Researcher: The target is a gamma-glutamylcyclotransferase AIG2-like domain-containing protein from Actinomycetes.

Target sequence: MPLLFSYGTLQDPAVQRANFGRELDGRRDRLPGYAAELLEVADPDVPPSHHPVVRHTGDDADGVDGTVFDVTEDELAVADRYEIDDHHRILVSLGSGVRAWVYVAA

Starting minibinder: MKEKILRLFSKFLKIRGYIKSQVEEYGSISKDYLKLVIDWADKQIKKIENTKDPELIRVRGNFIETRDFLKKILNQ

Modelled complex:
């Protein structure tokens, strides 16, 4: 069963219910070597806002706190569509030692 | 139209997260901004108000729920 690490809105049970039809079980974890940035959303079809994205820095002192979830392959495909505009998905080792999918800056 | 509405709902959920983070960090968010987002959401709901597509029916319900969450923040 694949693991998904989220540092953003997929941690919210309301977002999980809306996308997956269920609340996910998660545990706190950390993404080492990345830093959070704010991405300005400039889509004329939506009100303006900012969203966090993470970018690799390679600095061991950097890290992003988040939550790791057990997901199905179908749920991972749903998460891909949810994140597609601003992110791509990679497989990484988290601070706990588990390997998980993470959405990072495109 | 269906693909666009699905994409707009994903963006609406991200805007919900932005609003929550602004309230958490700064203690408040602009009421004018909240009204703008709520009005925008009402326009999207109207576009699918008569849909018979099961996926869009589910999305319409989620759109309404998310808008109602923002209305609660506005009324605090």
């Amino acid at each position: 069963m694949p693991l998904l690490f989220s540092y953003g809105t997929l941690q919210d049970p309301a977002v999980q219910r809306a996308n997956f039809g269920r609340e996910l079980d998660g545990r706190r974890d950390r993404l080492p070597g990345y830093a959070a940035e704010l991405l300005e959303v400039a889509d004329p079809d939506v009100p303006p806002s900012h969203h966090p994205v993470v970018r690799h820095t390679g600095d061991d002192a950097d890290g992003v706190d988040g939550t790791v979830f057990d997901v199905t392959e179908d749920e991972l495909a749903v998460a891909d569509r949810y994140e597609i505009d601003d992110h791509h998905r990679i497989l990484v080792s988290l601070g706990s030692g588990v390997r998980a999918w993470v959405y990072v800056a495109a | 139209m269906k693909e666009k509405i699905l994409r707009l709902f994903s963006k609406f959920l991200k805007i919900r997260g932005y609003i929550k983070s602004q309230v958490e960090e700064y203690g408040s968010i602009s009421k004018d901004y909240l009204k703008l987002v709520i009005d925008w959401a009402d326009k999207q709901i109207k576009k699918i108000e008569n849909t018979k597509d099961p996926e869009l029916i589910r999305v319409r319900g989620n759109f309404i729920e998310t808008r109602d969450f923002l209305k609660k923040i506005l009324n605090q």

Modeller: All structures and outcomes here are computed predictions about the interface, not measurements.

Researcher: Is mutating the binder's arginine 16 to lysine an upgrade?

Modeller: No, a predicted downgrade. Arg16, in the first helix, forms a salt bridge with target Asp12. Lysine keeps the charge but makes no lasting contact, and binder Lys20 loses its own bridge to Asp12. Arginine's longer reach probably matters. The starting design remains the parent.

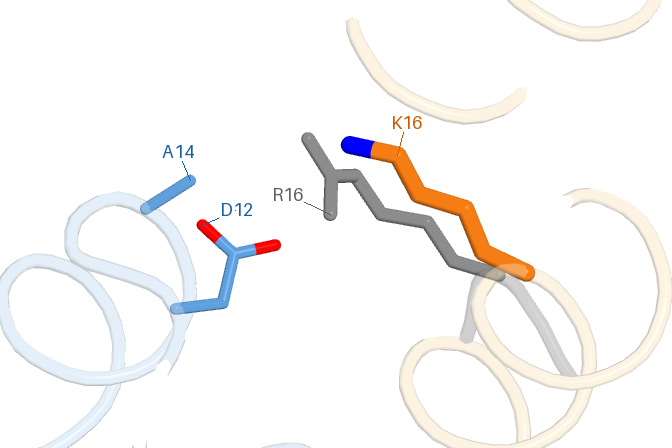
Arginine 16 to lysine near target Asp12 and Ala14, with the old side chain gray, the new one orange and target residues blue. Here and below, any dashes link polar atoms that lie close in one sampled model; the description keeps to bonds found in a majority of the models.

Researcher: Does leucine 36 to glutamate help or harm binding?

Modeller: It helps, in the prediction. Leu36, in the second helix, rests against target Pro47, whereas glutamate only grazes Pro47 and Pro48. Binder Ile15 also loses touch with Pro47, so the contacts don't explain the gain. This becomes the parent.

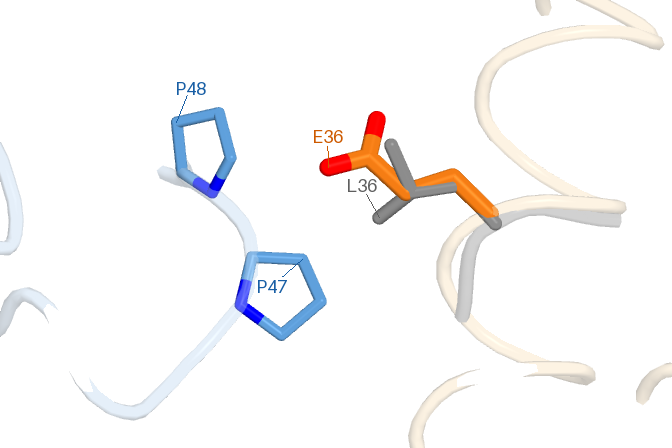
Leucine 36 to glutamate beside target Pro47 and Pro48.

Researcher: Is lysine 14 to isoleucine a gain-of-affinity mutation?

Modeller: No, it reduces predicted affinity. Lys14 lies against target Tyr82, hydrogen-bonds to its backbone and pairs with Glu83. Isoleucine touches target His51 and Tyr82 but can form neither polar link, which likely accounts for the loss.

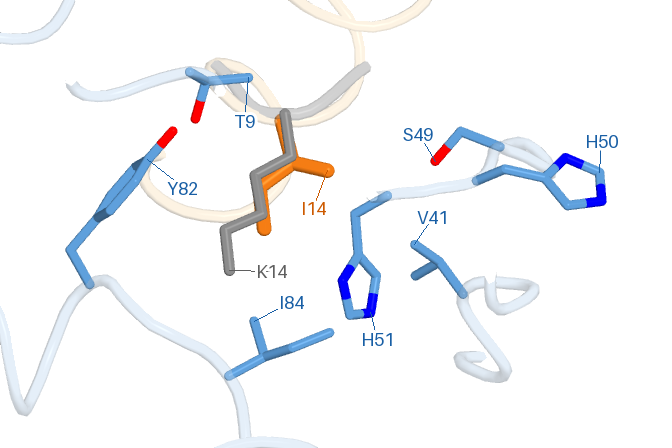
Lysine 14 to isoleucine, with target residues including His51 and Tyr82.

Researcher: Does phenylalanine 9 to leucine make a better binder than the parent?

Modeller: Yes, it is predicted to be better. Phe9 contacts target Ala18, while leucine has no consistent partner. However, binder Leu13 now reaches Ala18 and binder Glu65 pairs with target Arg17, though binder Tyr18 leaves target Ser49. The smaller side chain may let its neighbours settle closer. The mutation is carried forward.

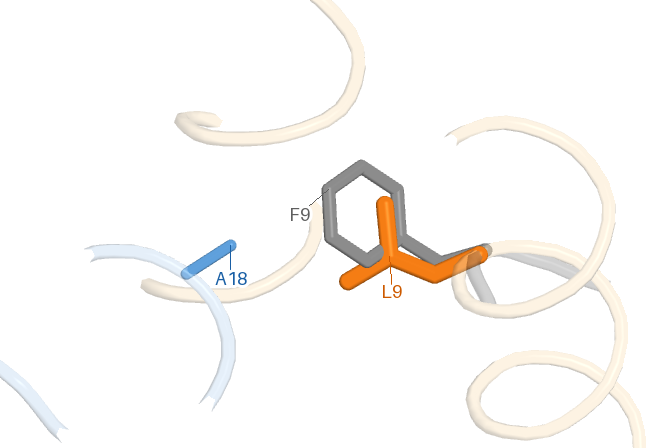
Phenylalanine 9 to leucine near target Ala18.

Researcher: Is lysine 35 to arginine an upgrade?

Modeller: More of a sidegrade, as modelled. Neither residue engages the target from this spot in the second helix, and the charge is unchanged. The parent keeps lysine.

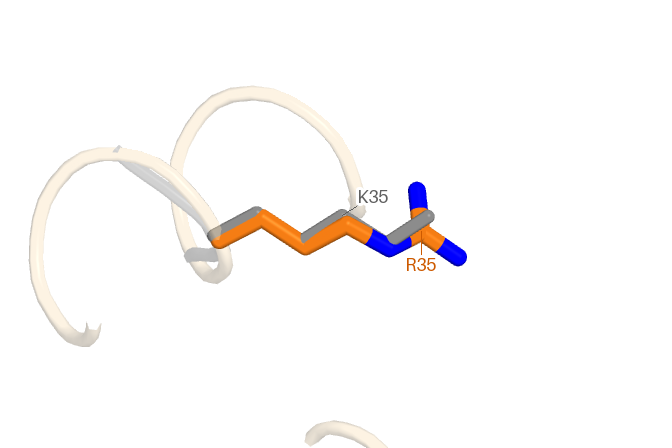
Lysine 35 to arginine, with no target residue close enough to draw.

Researcher: Does isoleucine 15 to glutamine help or harm?

Modeller: It harms predicted binding. In this parent, Ile15 sits against target Pro47. Glutamine instead hydrogen-bonds to that proline's backbone and touches Ser49, while binder Lys20 loses target Asp12. A hydrogen bond seems a poor exchange for nonpolar contact with the ring.

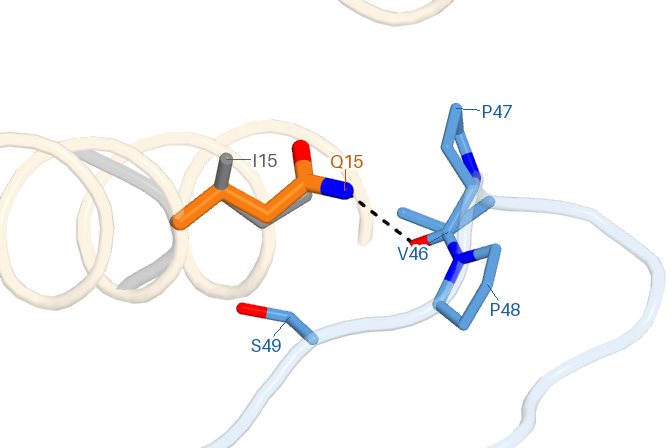
Isoleucine 15 to glutamine beside target Val46, Pro47, Pro48 and Ser49.

Researcher: Does glutamate 65 to lysine raise affinity?

Modeller: No, predicted affinity is about the same. Reversing this charge in the third helix removes the salt bridge to target Arg17 and adds no contact, so that bridge appears dispensable. The parent stays.

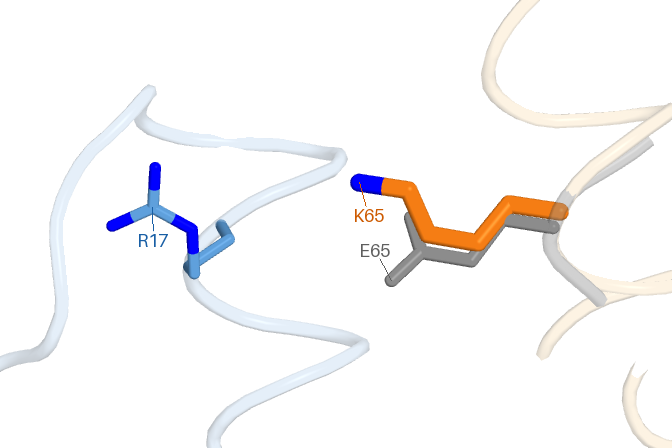
Glutamate 65 to lysine near target Arg17.

Researcher: Is the design with glycine 17 to glutamate a better binder?

Modeller: No, it is predicted to be far poorer. Gly17 just brushes target Thr9. Glutamate presses against Thr9 and brings negative charge close to target Asp12. Binder Leu13 loses target Ala18 and Tyr82, and the bridge from binder Glu65 breaks. Crowding and repulsion could both contribute.

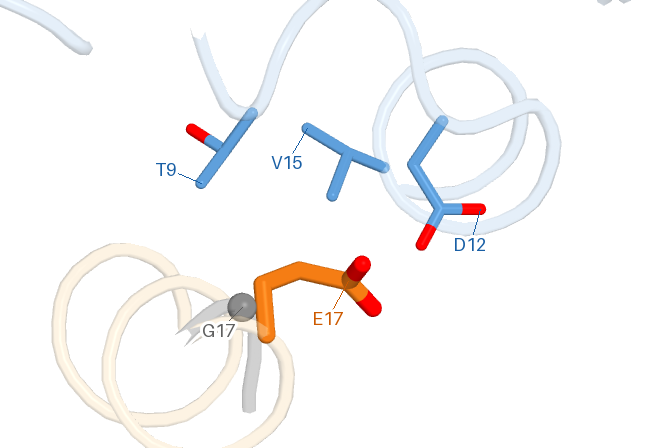
Glycine 17 to glutamate among target Thr9, Asp12 and Val15.

Researcher: Is it an upgrade to combine leucine 8 to valine, tyrosine 33 to serine, glutamate 36 to arginine and arginine 58 to glutamate?

Modeller: No, a large predicted downgrade, with no reliable placement on the target. In the parent, Tyr33 contacts target Pro48 and hydrogen-bonds to its backbone, Leu8 and Glu36 skim the same loop, and Arg58 has no regular partner. Losing the tyrosine is a plausible cause, but no mutation is isolated.

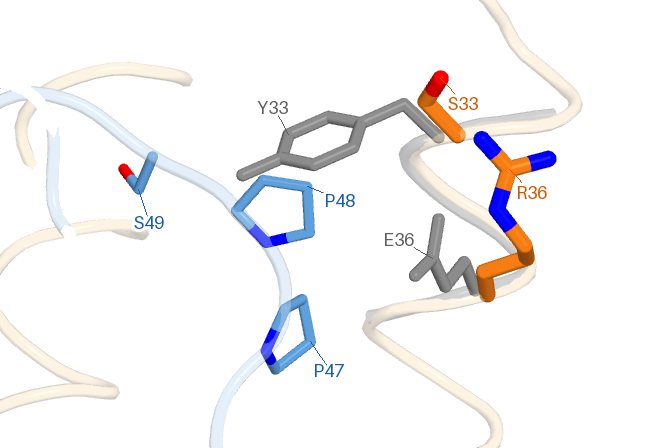
Tyrosine 33 to serine and glutamate 36 to arginine, laid onto the parent's pose near target Pro47, Pro48 and Ser49.

Researcher: Do lysine 4 to asparagine, serine 10 to valine, arginine 16 to tryptophan and arginine 58 to tyrosine together help or harm?

Modeller: They harm predicted binding greatly. Asn4 loses lysine's salt bridge to target Asp45, and Trp16 replaces the bridge to target Asp12 with a hydrogen bond. Val10 touches target Tyr82 as serine does, and Tyr58 gains a hydrogen bond to the backbone of target Arg17. Removing three positive charges near an acidic surface may be costly, though the effects can't be separated.

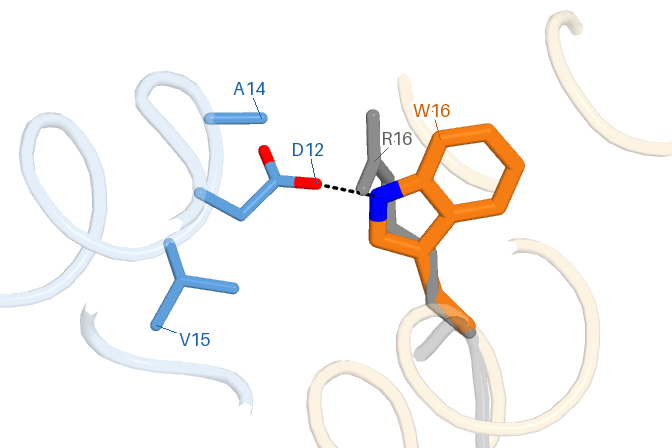
Arginine 16 to tryptophan near target Asp12, Ala14 and Val15.

Researcher: Is leucine 13 to tyrosine a gain in affinity?

Modeller: No, computed affinity falls. Both side chains contact target Val15, Ala18 and Tyr82, but binder Asn62 loses Ala18 and binder Glu65 loses target Arg17. The larger ring may nudge the third helix away.

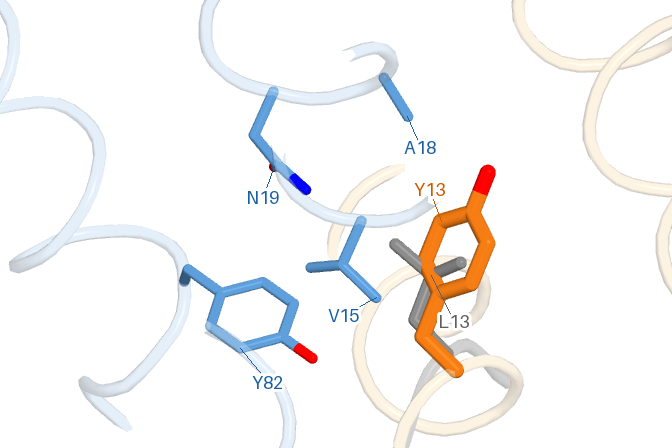
Leucine 13 to tyrosine among target Val15, Ala18, Asn19 and Tyr82.

Researcher: Does leucine 13 to isoleucine give a better binder?

Modeller: No, a much poorer one in the model. Isoleucine keeps target Val15 and Tyr82 but misses Ala18, and new contacts from binder Lys14 to target Asp86 and binder Ile15 to target Ser49 don't compensate. With both hydrophobic replacements falling short, this site seems to favor leucine's particular shape.

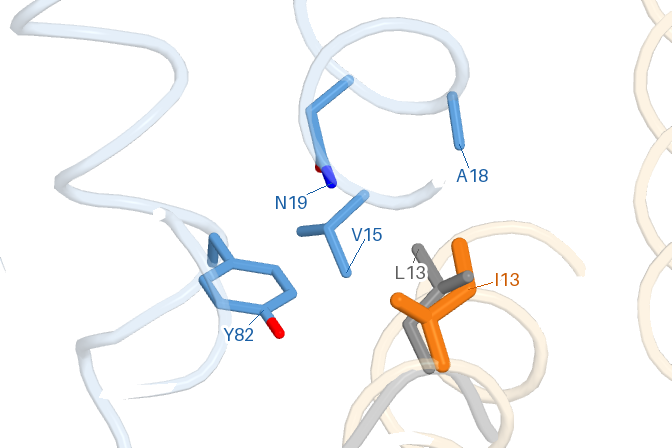
Leucine 13 to isoleucine among target Val15, Ala18, Asn19 and Tyr82.

Researcher: Are arginine 16 to glutamine, lysine 20 to tyrosine, arginine 58 to asparagine and glutamate 65 to glutamine an upgrade as a set?

Modeller: No, a large predicted downgrade, and the binder's position becomes uncertain. The set removes both salt bridges to target Asp12 and the one to target Arg17. Since the latter looks dispensable, I suspect the Asp12 pair, but this design can't establish that.

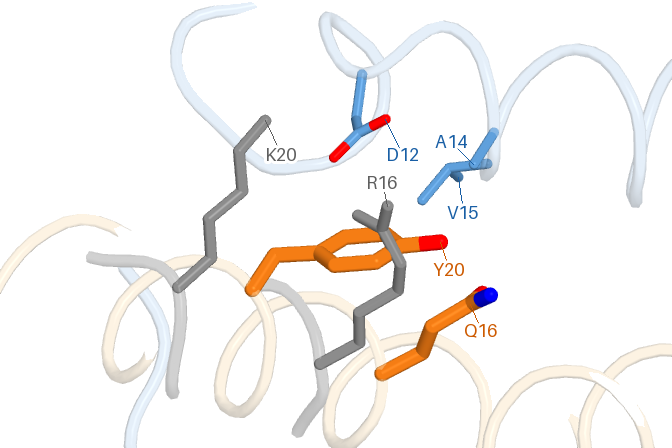
Lysine 20 to tyrosine and arginine 16 to glutamine near target Asp12, Ala14 and Val15.

Researcher: Does combining serine 10 to tryptophan, lysine 35 to arginine, aspartate 39 to glutamate and tryptophan 40 to phenylalanine help or harm?

Modeller: It helps predicted binding. Where serine touches only target Tyr82, Trp10 lies against Arg81 and Tyr82 and hydrogen-bonds to Asn19. Phe40 keeps tryptophan's contacts with target Val46 and Pro47, losing its hydrogen bond to the Asp45 backbone. Positions 35 and 39 stay out of contact. Binder Tyr18 regains target Ser49, while binder Leu13 loses target Ala18.

Trp10's broader contact is a tempting explanation, but only Arg35 has a design of its own, where it makes little difference. All four mutations enter the parent.

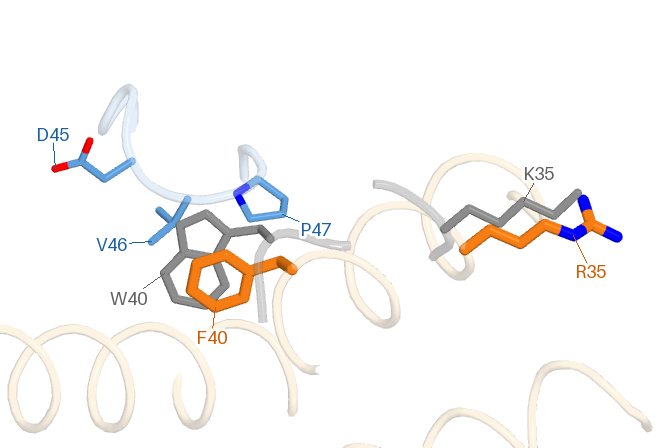
Tryptophan 40 to phenylalanine and lysine 35 to arginine, with target Asp45, Val46 and Pro47.

Researcher: Does glutamate 65 to isoleucine increase affinity?

Modeller: No, it lowers predicted affinity. The bridge to target Arg17 goes, although binder Lys4 gains one to target Asp45 and binder Leu13 regains target Ala18. Lysine at 65 loses the same bridge harmlessly in an earlier parent, so contacts alone don't explain this. The position may simply prefer a polar side chain.

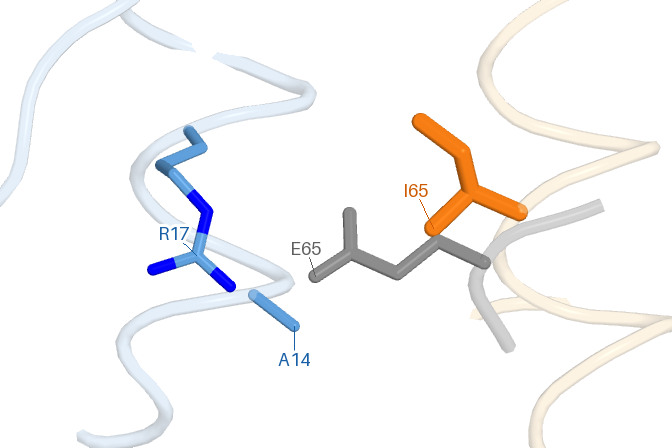
Glutamate 65 to isoleucine near target Ala14 and Arg17.

Researcher: Is the design with valine 37 to tyrosine better than the parent?

Modeller: No, it is predicted to bind far more poorly. Tyrosine keeps valine's contact with target Pro47 and adds a hydrogen bond to the Pro48 backbone, but binder Tyr33 loses its own bond there. Binder Ile15 shifts from target Pro47 to Ser49, which binder Tyr18 leaves. Despite some new contacts elsewhere, the bulky ring appears to disrupt the fit around this loop.

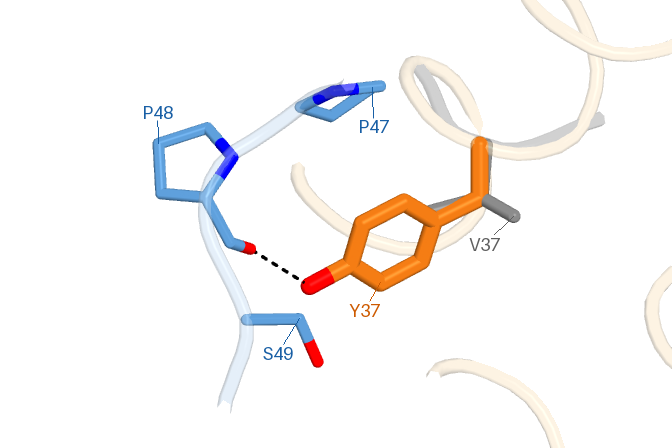
Valine 37 to tyrosine beside target Pro47, Pro48 and Ser49.

Researcher: Which design is best overall?

Modeller: The one carrying Leu9, Trp10, Arg35, Glu36, Glu39 and Phe40. Its predicted binding is far better than the starting design's, and its interface is modelled with confidence.

Final sequence: MKEKILRLLWKFLKIRGYIKSQVEEYGSISKDYLREVIEFADKQIKKIENTKDPELIRVRGNFIETRDFLKKILNQ

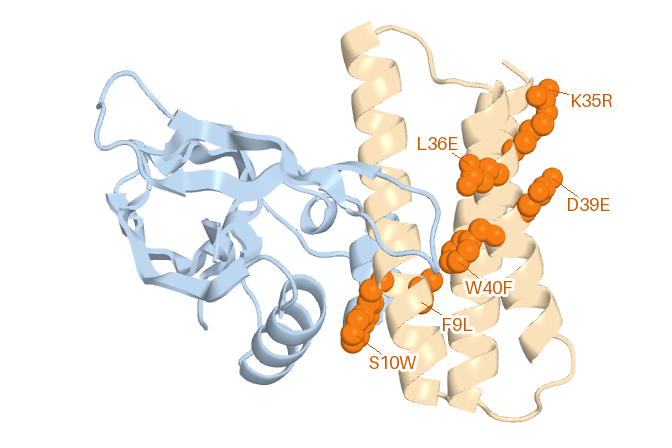
The final complex, with the target pale blue, the binder pale orange and side chains that differ from the start as orange spheres.

Researcher: What does this target want from a binder?

Modeller: The predictions favor positive side chains facing its acidic residues: binder Arg16 and Lys20 at target Asp12, Lys14 at Glu83, and Arg7 and Lys11 at Asp85 and Asp43. Around target Tyr82, they favor leucine at binder position 13 and, as part of a combined change, tryptophan at 10. The target's loop from Val46 to Pro48 suits nonpolar contact from binder Ile15, Val37 and Phe40, with Tyr33 bonding to its backbone. Leucine is preferred to phenylalanine at binder position 9, and glutamate to leucine at 36.

They argue against extra bulk at binder positions 13 and 37, glutamate in place of Gly17, and isoleucine at 13, 14 or 65. Even conservative swaps at 13 and 16 are costly, and a new hydrogen bond is no assurance of improvement when it displaces existing contacts.